A binder for this site on NrdR, a transcriptional repressor from Sphingomonadales, faces a mixed chemical problem: the largely helical surface sets aliphatic and aromatic side chains among charged and polar ones. All structures and outcomes here are computed rather than measured, with each effect judged by comparing modelled interfaces.

Target: MREVIVVKSGDRREAFDRSKLEQSVALACRKRSVEQERIDQLVSGIQRQVETAGDSEVASARIGEMVMNGLRQIDTVAYIRFASVYRDFSEAKDFEEFASTVQEAAQTETTGA

Starting design, a three-helix minibinder: MTKDEKRYISASTLIKGSRQYVIEQLKKKGLSKKERKELEKTKEALKEALKDLSLEGVKAIMKFFFGVTENDQ

Predicted structure:
């Protein structure tokens, strides 16, 4: 409805494009047993959050975090594919936290069996 | 080295590291049958994710976040 502006690196500003976001999420889920409805729900939820936040602008990094949090609940491998491309490793401890997330999913809650 | 190439290398390293971590977990004793089966599935899925990784795929995943670097023909 209202145009939300996504602030990208280098202070670039672009209108929120749901279709591009959906394409990015769908690619992360490629060849996974993830229902398209789950993808649509994640993308629609993110869009709703940014539209109802009351701000006319949102940092793209914030949206990336929302995608990662959602994929973590949907499919561990899809999460890894997206996060591995999106995150900027600056330290070795960032990798260990990432690996710890994989371990937890495998031990306690691999709902996708 | 371009930013896209750096992103590809970082993603490749992360996927490889995640898979190696799973391989090491599979060496542990005391795993249940269910845990082992899940770890083996994850190991194979990460192998496929690494095979599927390409510079084009990295650009496509990050299209929303990287701005107007137009590589979608």
């Amino acid at each position: 409805m209202r145009e939300v502006i996504v602030v990208k690196s280098g202070d670039r500003r672009e209108a929120f494009d749901r279709s591009k976001l959906e394409q990015s999420v769908a690619l992360a889920c490629r060849k996974r047993s993830v229902e398209q409805e789950r993808i649509d729900q994640l993308v629609s939820g993110i869009q709703r959050q940014v539209e109802t936040a009351g701000d006319s602008e949102v940092a793209s990094a914030r949206i990336g975090e929302m995608v990662m949090n959602g994929l973590r609940q949907i499919d561990t491998v899809a999460y890894i594919r997206f996060a591995s491309v999106y995150r900027d490793f600056s330290e070795a401890k960032d990798f260990e936290e990432f690996a710890s997330t994989v371990q937890e999913a495998a031990q306690t809650e691999t709902t996708g069996a | 080295m371009t930013k896209d190439e750096k992103r590809y290398i970082s993603a490749s390293t992360l996927i490889k590291g995640s898979r190696q971590y799973v391989i090491e977990q599979l060496k542990k004793k005391g795993l249940s049958k269910k845990e082992r089966k899940e770890l083996e599935k994850t190991k194979e899925a990460l192998k496929e994710a690494l095979k599927d990784l390409s510079l084009e795929g990295v650009k496509a995943i990050m299209k929303f976040f990287f701005g107007v670097t137009e590589n979608d023909q």

Each variant is made from the parent, the best design so far, and its mutations carry forward only if it improves on that parent.

## Variant 1: position 57

The first mutation is G to L at position 57 in helix 3, where glycine makes no steady target contact. Predicted binding affinity turns out higher, and this variant becomes the parent. The leucine rests against target L27, probably burying nonpolar surface that glycine, with no side chain, cannot reach.

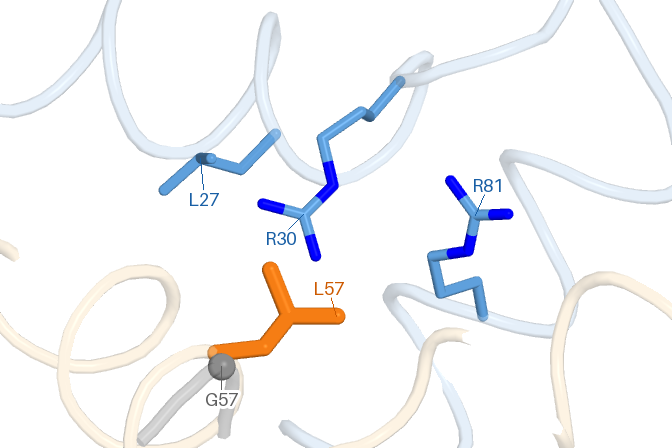
G to L at position 57, with the old residue gray, the new one orange, and target L27, R30 and R81 blue. Each close-up shows one of several predicted models, with close polar atoms joined by dashes; the text goes by what most predictions agree on, which may be fewer bonds.

## Variant 2: positions 11 and 42

A to H at position 11 (helix 1) accompanies T to W at position 42 (helix 2). The alanine touches target S84 and V85; the threonine grazes V77. The pair is predicted to be affinity-reducing. Histidine hydrogen-bonds to target S84 and the R81 backbone, while tryptophan reaches T76, Y79, I80, V102 and A105. These added contacts do not explain the loss, though either ring may be too bulky.

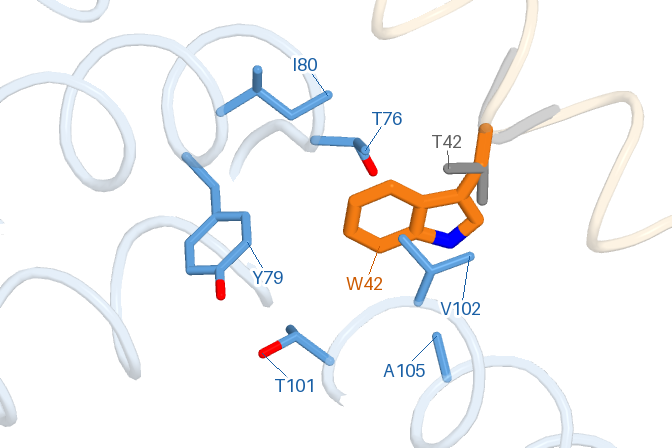
T to W at position 42 near target T76, Y79, I80 and V102, with the parent laid onto the new pose.

## Variant 3: positions 45 and 62

A to D at position 45 (helix 2) joins M to Q at position 62 (helix 3). The alanine meets target V77, and the methionine V85 and Y86. This variant is expected to bind less avidly than the parent. Aspartate gains a salt bridge to target R32, but glutamine loses target Y86, and binder R7 loses its hydrogen bonds to the target backbone. Stripping water from polar groups beside valines may cost more than the bridge repays.

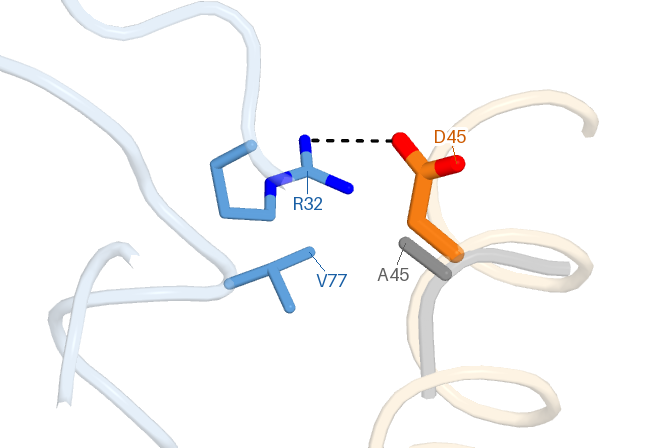
A to D at position 45, with target R32 and V77.

## Variant 4: positions 11 and 49

A to N at position 11 comes with A to D at position 49 (helix 2). The first alanine sits on target S84 and V85; the second brushes V77 and R81. Together, the mutations are predicted to make a far looser binder. The variant cannot be placed reliably, so its contacts are unknown. Either site may lack room for a larger, polar group.

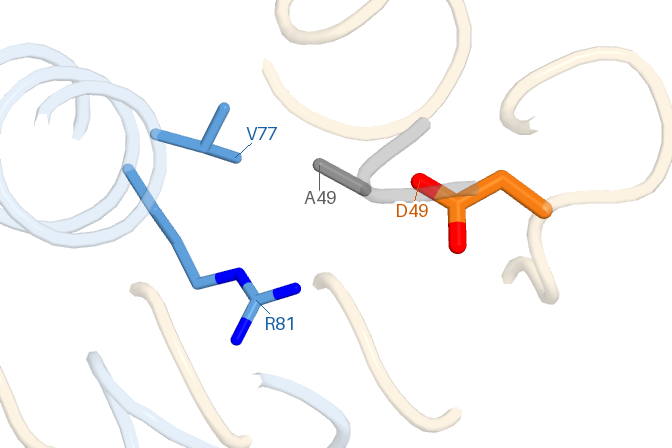
A to D at position 49 near target V77 and R81, with the variant laid onto the parent's pose.

## Variant 5: position 34

K to N at position 34 replaces a helix 2 lysine that forms a salt bridge with target E109. Computed affinity is essentially unchanged. Asparagine touches target T110 instead, suggesting that the bridge is worth little, as is common where water competes for the charges.

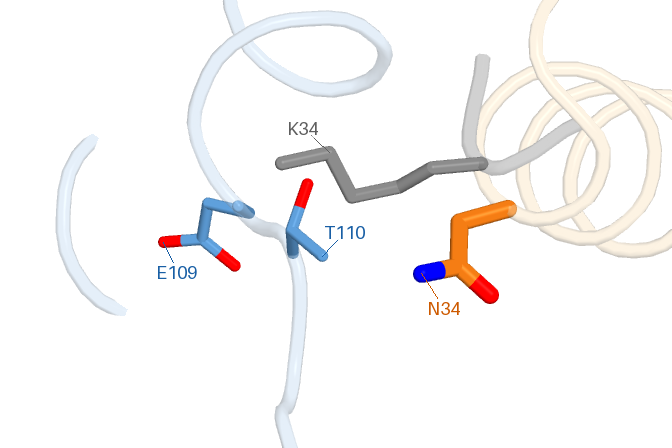
K to N at position 34, with target E109 and T110.

## Variant 6: position 35

E to Q at position 35 neutralizes a helix 2 glutamate lying against target A106 and Q107. The prediction classes this mutation as affinity-neutral. Glutamine only skims those residues, and binder K34 loses its salt bridge, again suggesting that this end of the helix contributes little.

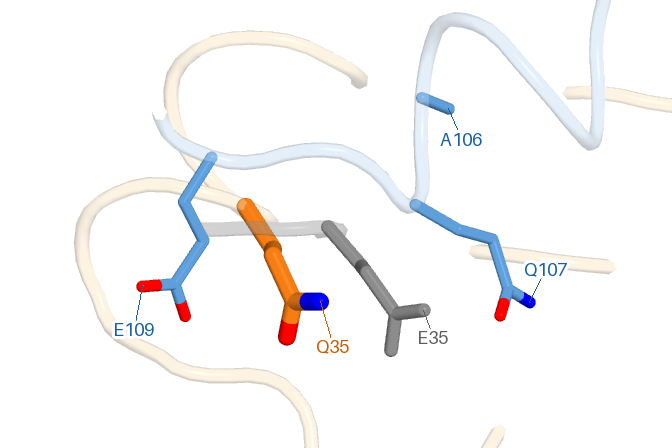
E to Q at position 35, with target A106, Q107 and E109.

## Variant 7: position 64

F to D at position 64 replaces a helix 3 ring nestled among target F16, K20, L21 and I63. The variant is predicted to bind less avidly than the parent. Aspartate keeps a backbone hydrogen bond to target K8 and still touches K20, but loses the hydrophobic partners. A short, charged side chain is probably a poor filling for this greasy pocket.

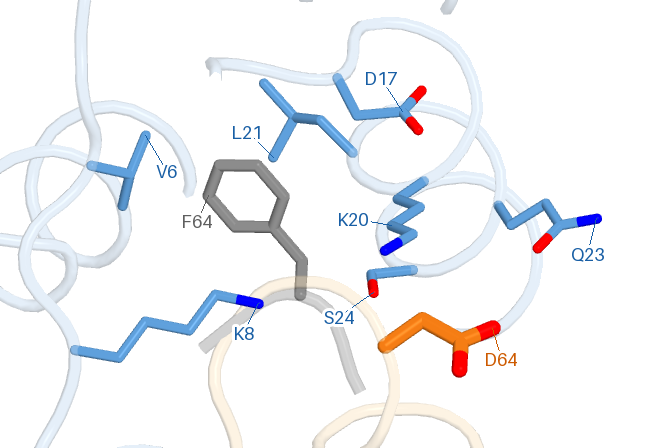
F to D at position 64, with target V6, K8, K20 and L21.

## Variant 8: position 35 again

E to K at position 35 reverses the charge beside target A106 and Q107. The modelled binder is neither tighter nor looser than the parent. Lysine makes only glancing contact with target Q107. Since acidic, neutral and basic residues fare alike, charge seems unimportant here.

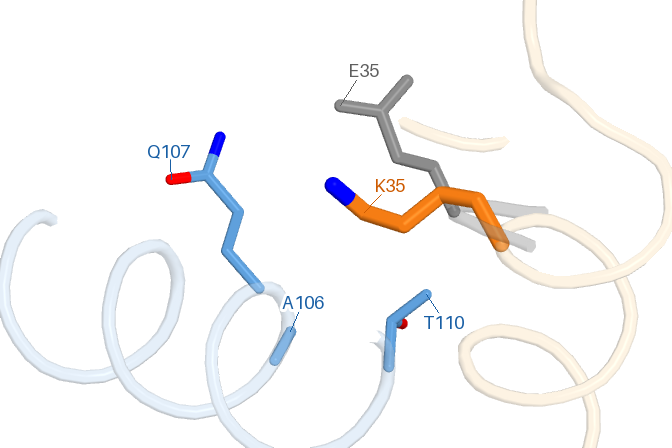
E to K at position 35, with target A106, Q107 and T110.

## Variant 9: positions 14 and 62

L to M at position 14 (helix 1) is paired with M to R at position 62. The leucine contacts target S84, F89 and F98, and the original methionine V85 and Y86. Predicted affinity stays about the same. Binder M14 adds target D94 and F95, while binder R62 keeps target V85 but loses Y86. Both mutations may be tolerated, or their effects may cancel.

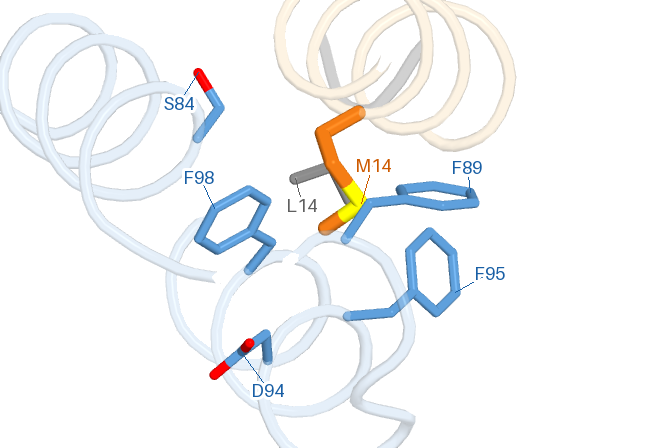
L to M at position 14, with target S84, F89, D94, F95 and F98.

## Variant 10: position 61

I to R at position 61 alters a helix 3 residue touching target L27, F82 and V85, with a backbone hydrogen bond to S24. The computed effect is affinity-reducing. The binder shifts, and arginine meets target A28, F82 and V85 without that bond. Its long, charged side chain probably suits this nonpolar patch poorly.

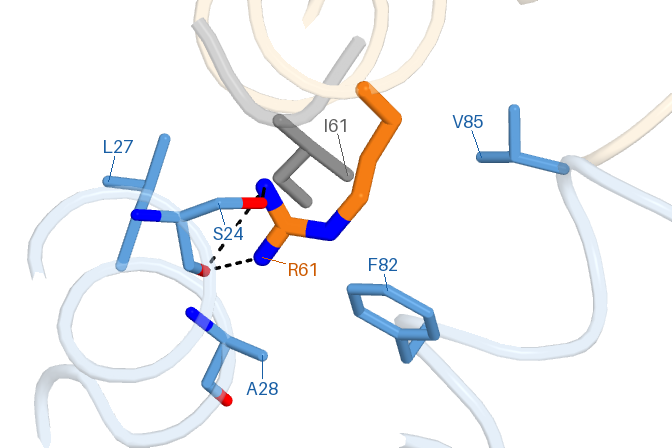
I to R at position 61, with target S24, L27, A28, F82 and V85.

## Variant 11: positions 14 and 58

L to I at position 14 accompanies V to Y at position 58 (helix 3). The leucine lies against target S84, F89 and F98, and the valine against V85. This variant is expected to bind more avidly, and becomes the parent.

Isoleucine adds target D94 and F95, while tyrosine stays on V85. The binder also shifts, bringing its I15 onto target I80 and S84 and letting its S18 hydrogen-bond to the backbone of target F95. This reseating may explain the gain, although this comparison alone cannot credit either mutation.

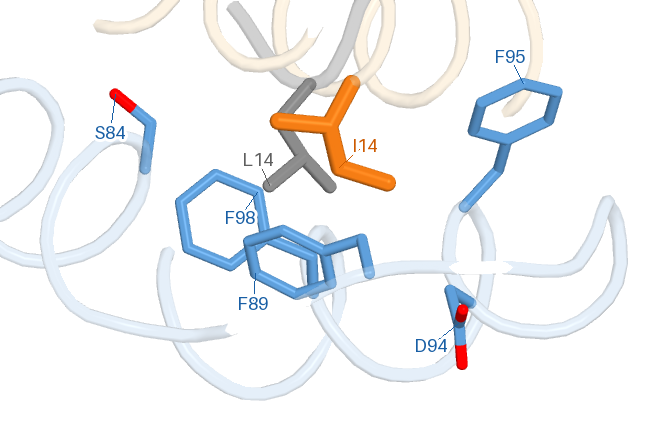
L to I at position 14, with target S84, F89, D94, F95 and F98.

## Variant 12: positions 17 and 68

G to I at position 17 (helix 1) joins V to Y at position 68, in the tail. The glycine just reaches target F95; the valine has no steady partner. The predicted result is a looser binder. Tyrosine finds no steady partner either, and isoleucine settles against target F95. Binder S18 and Y21 lose hydrogen bonds to target F95 and E96, perhaps because added bulk displaces helix 1.

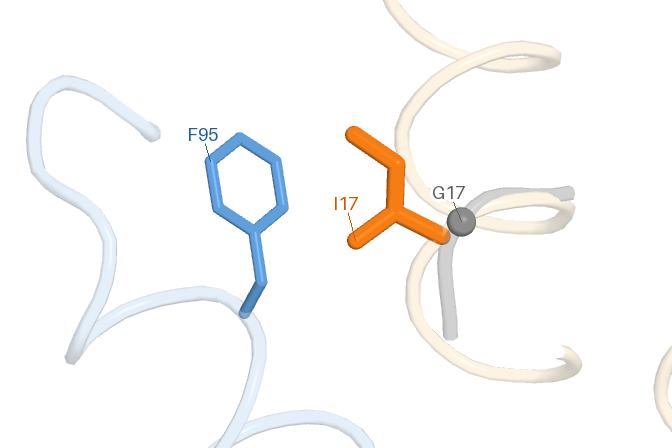
G to I at position 17, with target F95.

## Variant 13: positions 46 and 67

L to F at position 46 (helix 2) comes with G to A at position 67, in the tail. The leucine touches target I80 and V102, and the glycine backbone hydrogen-bonds to target R12. Modelled affinity turns out lower. Phenylalanine adds target F98 and A99, while alanine touches R12 without the bond. Crowding by the ring or loss of glycine's flexibility could be responsible.

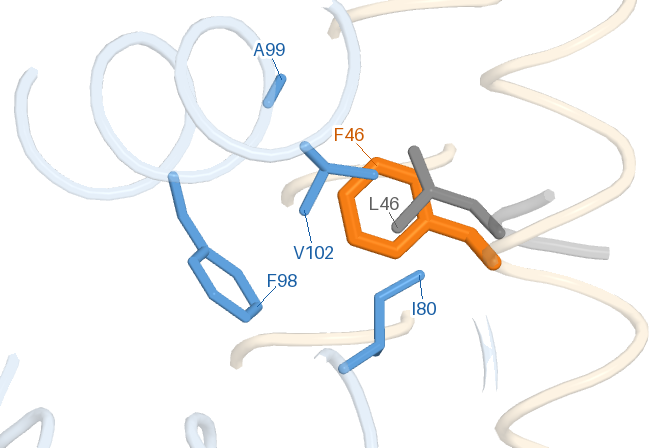
L to F at position 46, with target I80, F98, A99 and V102.

## Variant 14: positions 42 and 49

T to N at position 42 is combined with A to E at position 49. The threonine now contacts target V102 and Q103; the alanine meets I80 and makes a backbone hydrogen bond with R81. The pair is predicted to be strongly affinity-reducing, and no trustworthy binding geometry emerges. As in variant 4, an acid occupies position 49, which suggests a penalty for burying charge there, though neither variant isolates it.

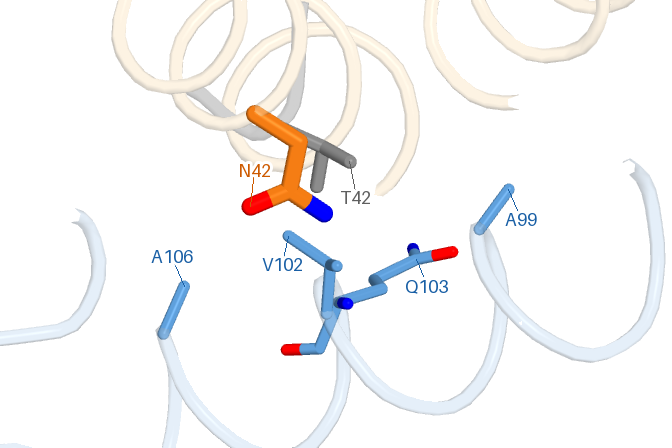
T to N at position 42 near target V102 and Q103, with the variant laid onto the parent's pose.

## Variant 15: position 58

Y to V at position 58 removes the ring resting on target V85 and restores the starting residue. The variant is expected to bind less avidly than the parent. Valine still touches target V85, but the pose shifts: binder I15 leaves target I80 and S84, and binder I14 leaves target D94. This reversion isolates a contribution from tyrosine, which probably acts by influencing how the whole binder sits.

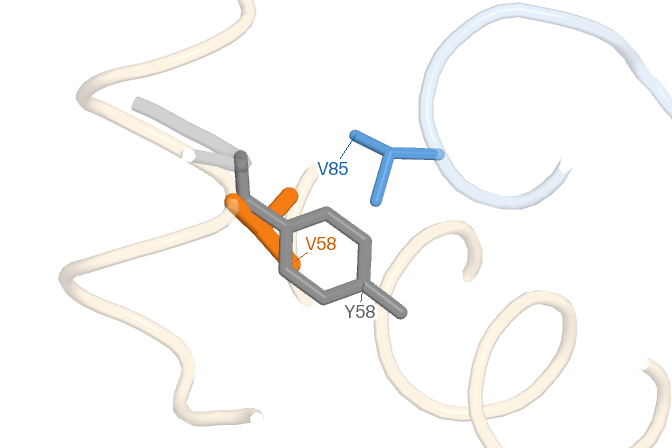
Y to V at position 58, with target V85.

## Variant 16: positions 10 and 54

S to D at position 10 (helix 1) accompanies S to G at position 54, in a loop. The serines lightly touch target F89 and R30, respectively. The mutations are predicted to loosen binding. Neither new residue has a steady target partner, so the contacts offer little explanation.

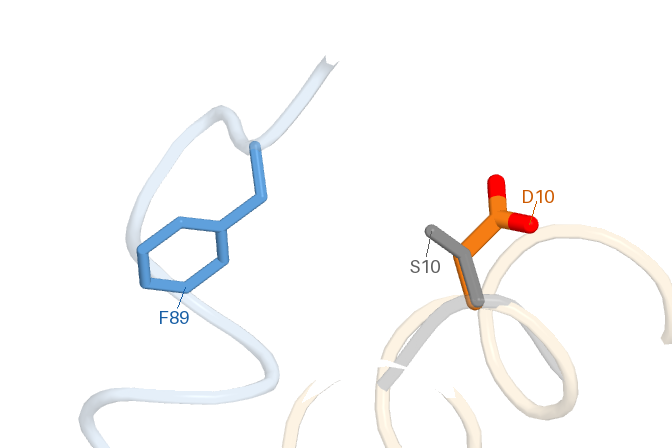
S to D at position 10, with target F89.

## Variant 17: position 52

D to E at position 52 lengthens a helix 2 acid that forms salt bridges with target K31 and R81. Predicted affinity comes out about the same. Glutamate touches both residues without the bridges, suggesting that precise charge pairing is dispensable here.

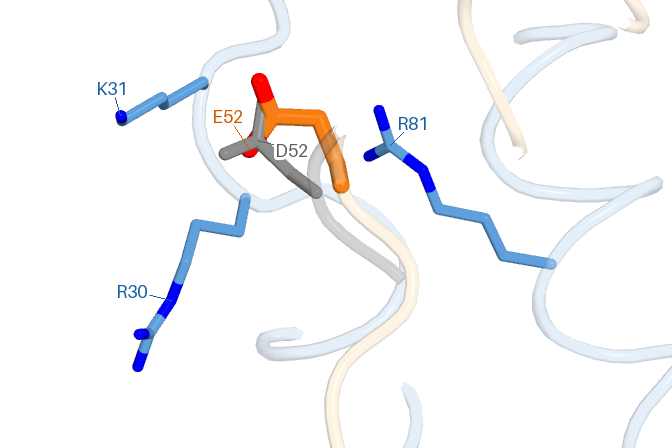
D to E at position 52, with target R30, K31 and R81.

## What this target wants

The best design is variant 11, predicted to bind far better than the start. It carries L to I at position 14, G to L at position 57 and V to Y at position 58.

Final design: MTKDEKRYISASTIIKGSRQYVIEQLKKKGLSKKERKELEKTKEALKEALKDLSLELYKAIMKFFFGVTENDQ

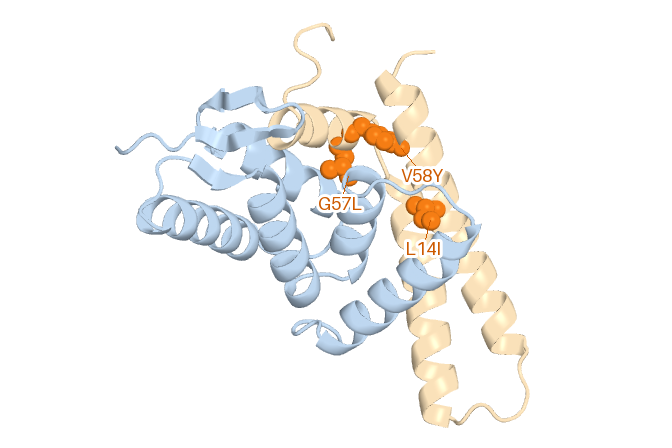
The final complex, with the target pale blue, the binder pale orange and the mutated side chains as orange spheres.

The predictions favor a hydrophobic face on binder helix 3: leucine at 57 against target L27, tyrosine at 58 over target V85, isoleucine at 61 beside target F82, and phenylalanine at 64 among target F16, L21 and I63. Binder F65 extends this face but is untested. On helix 1, they favor a nonpolar residue at 14 against target F89, F95 and F98. Positions 34 and 35 tolerate changes of charge, and 52 accepts either acid.

The predictions disfavor charge in place of the hydrophobic residues at 61 and 64. Paired mutations suggest, less certainly, keeping 11, 17, 45 and 67 small, avoiding large rings at 42 and 46, and above all keeping acids away from 49. Overall, they favor well-fitted nonpolar packing over extra bulk or salt bridges.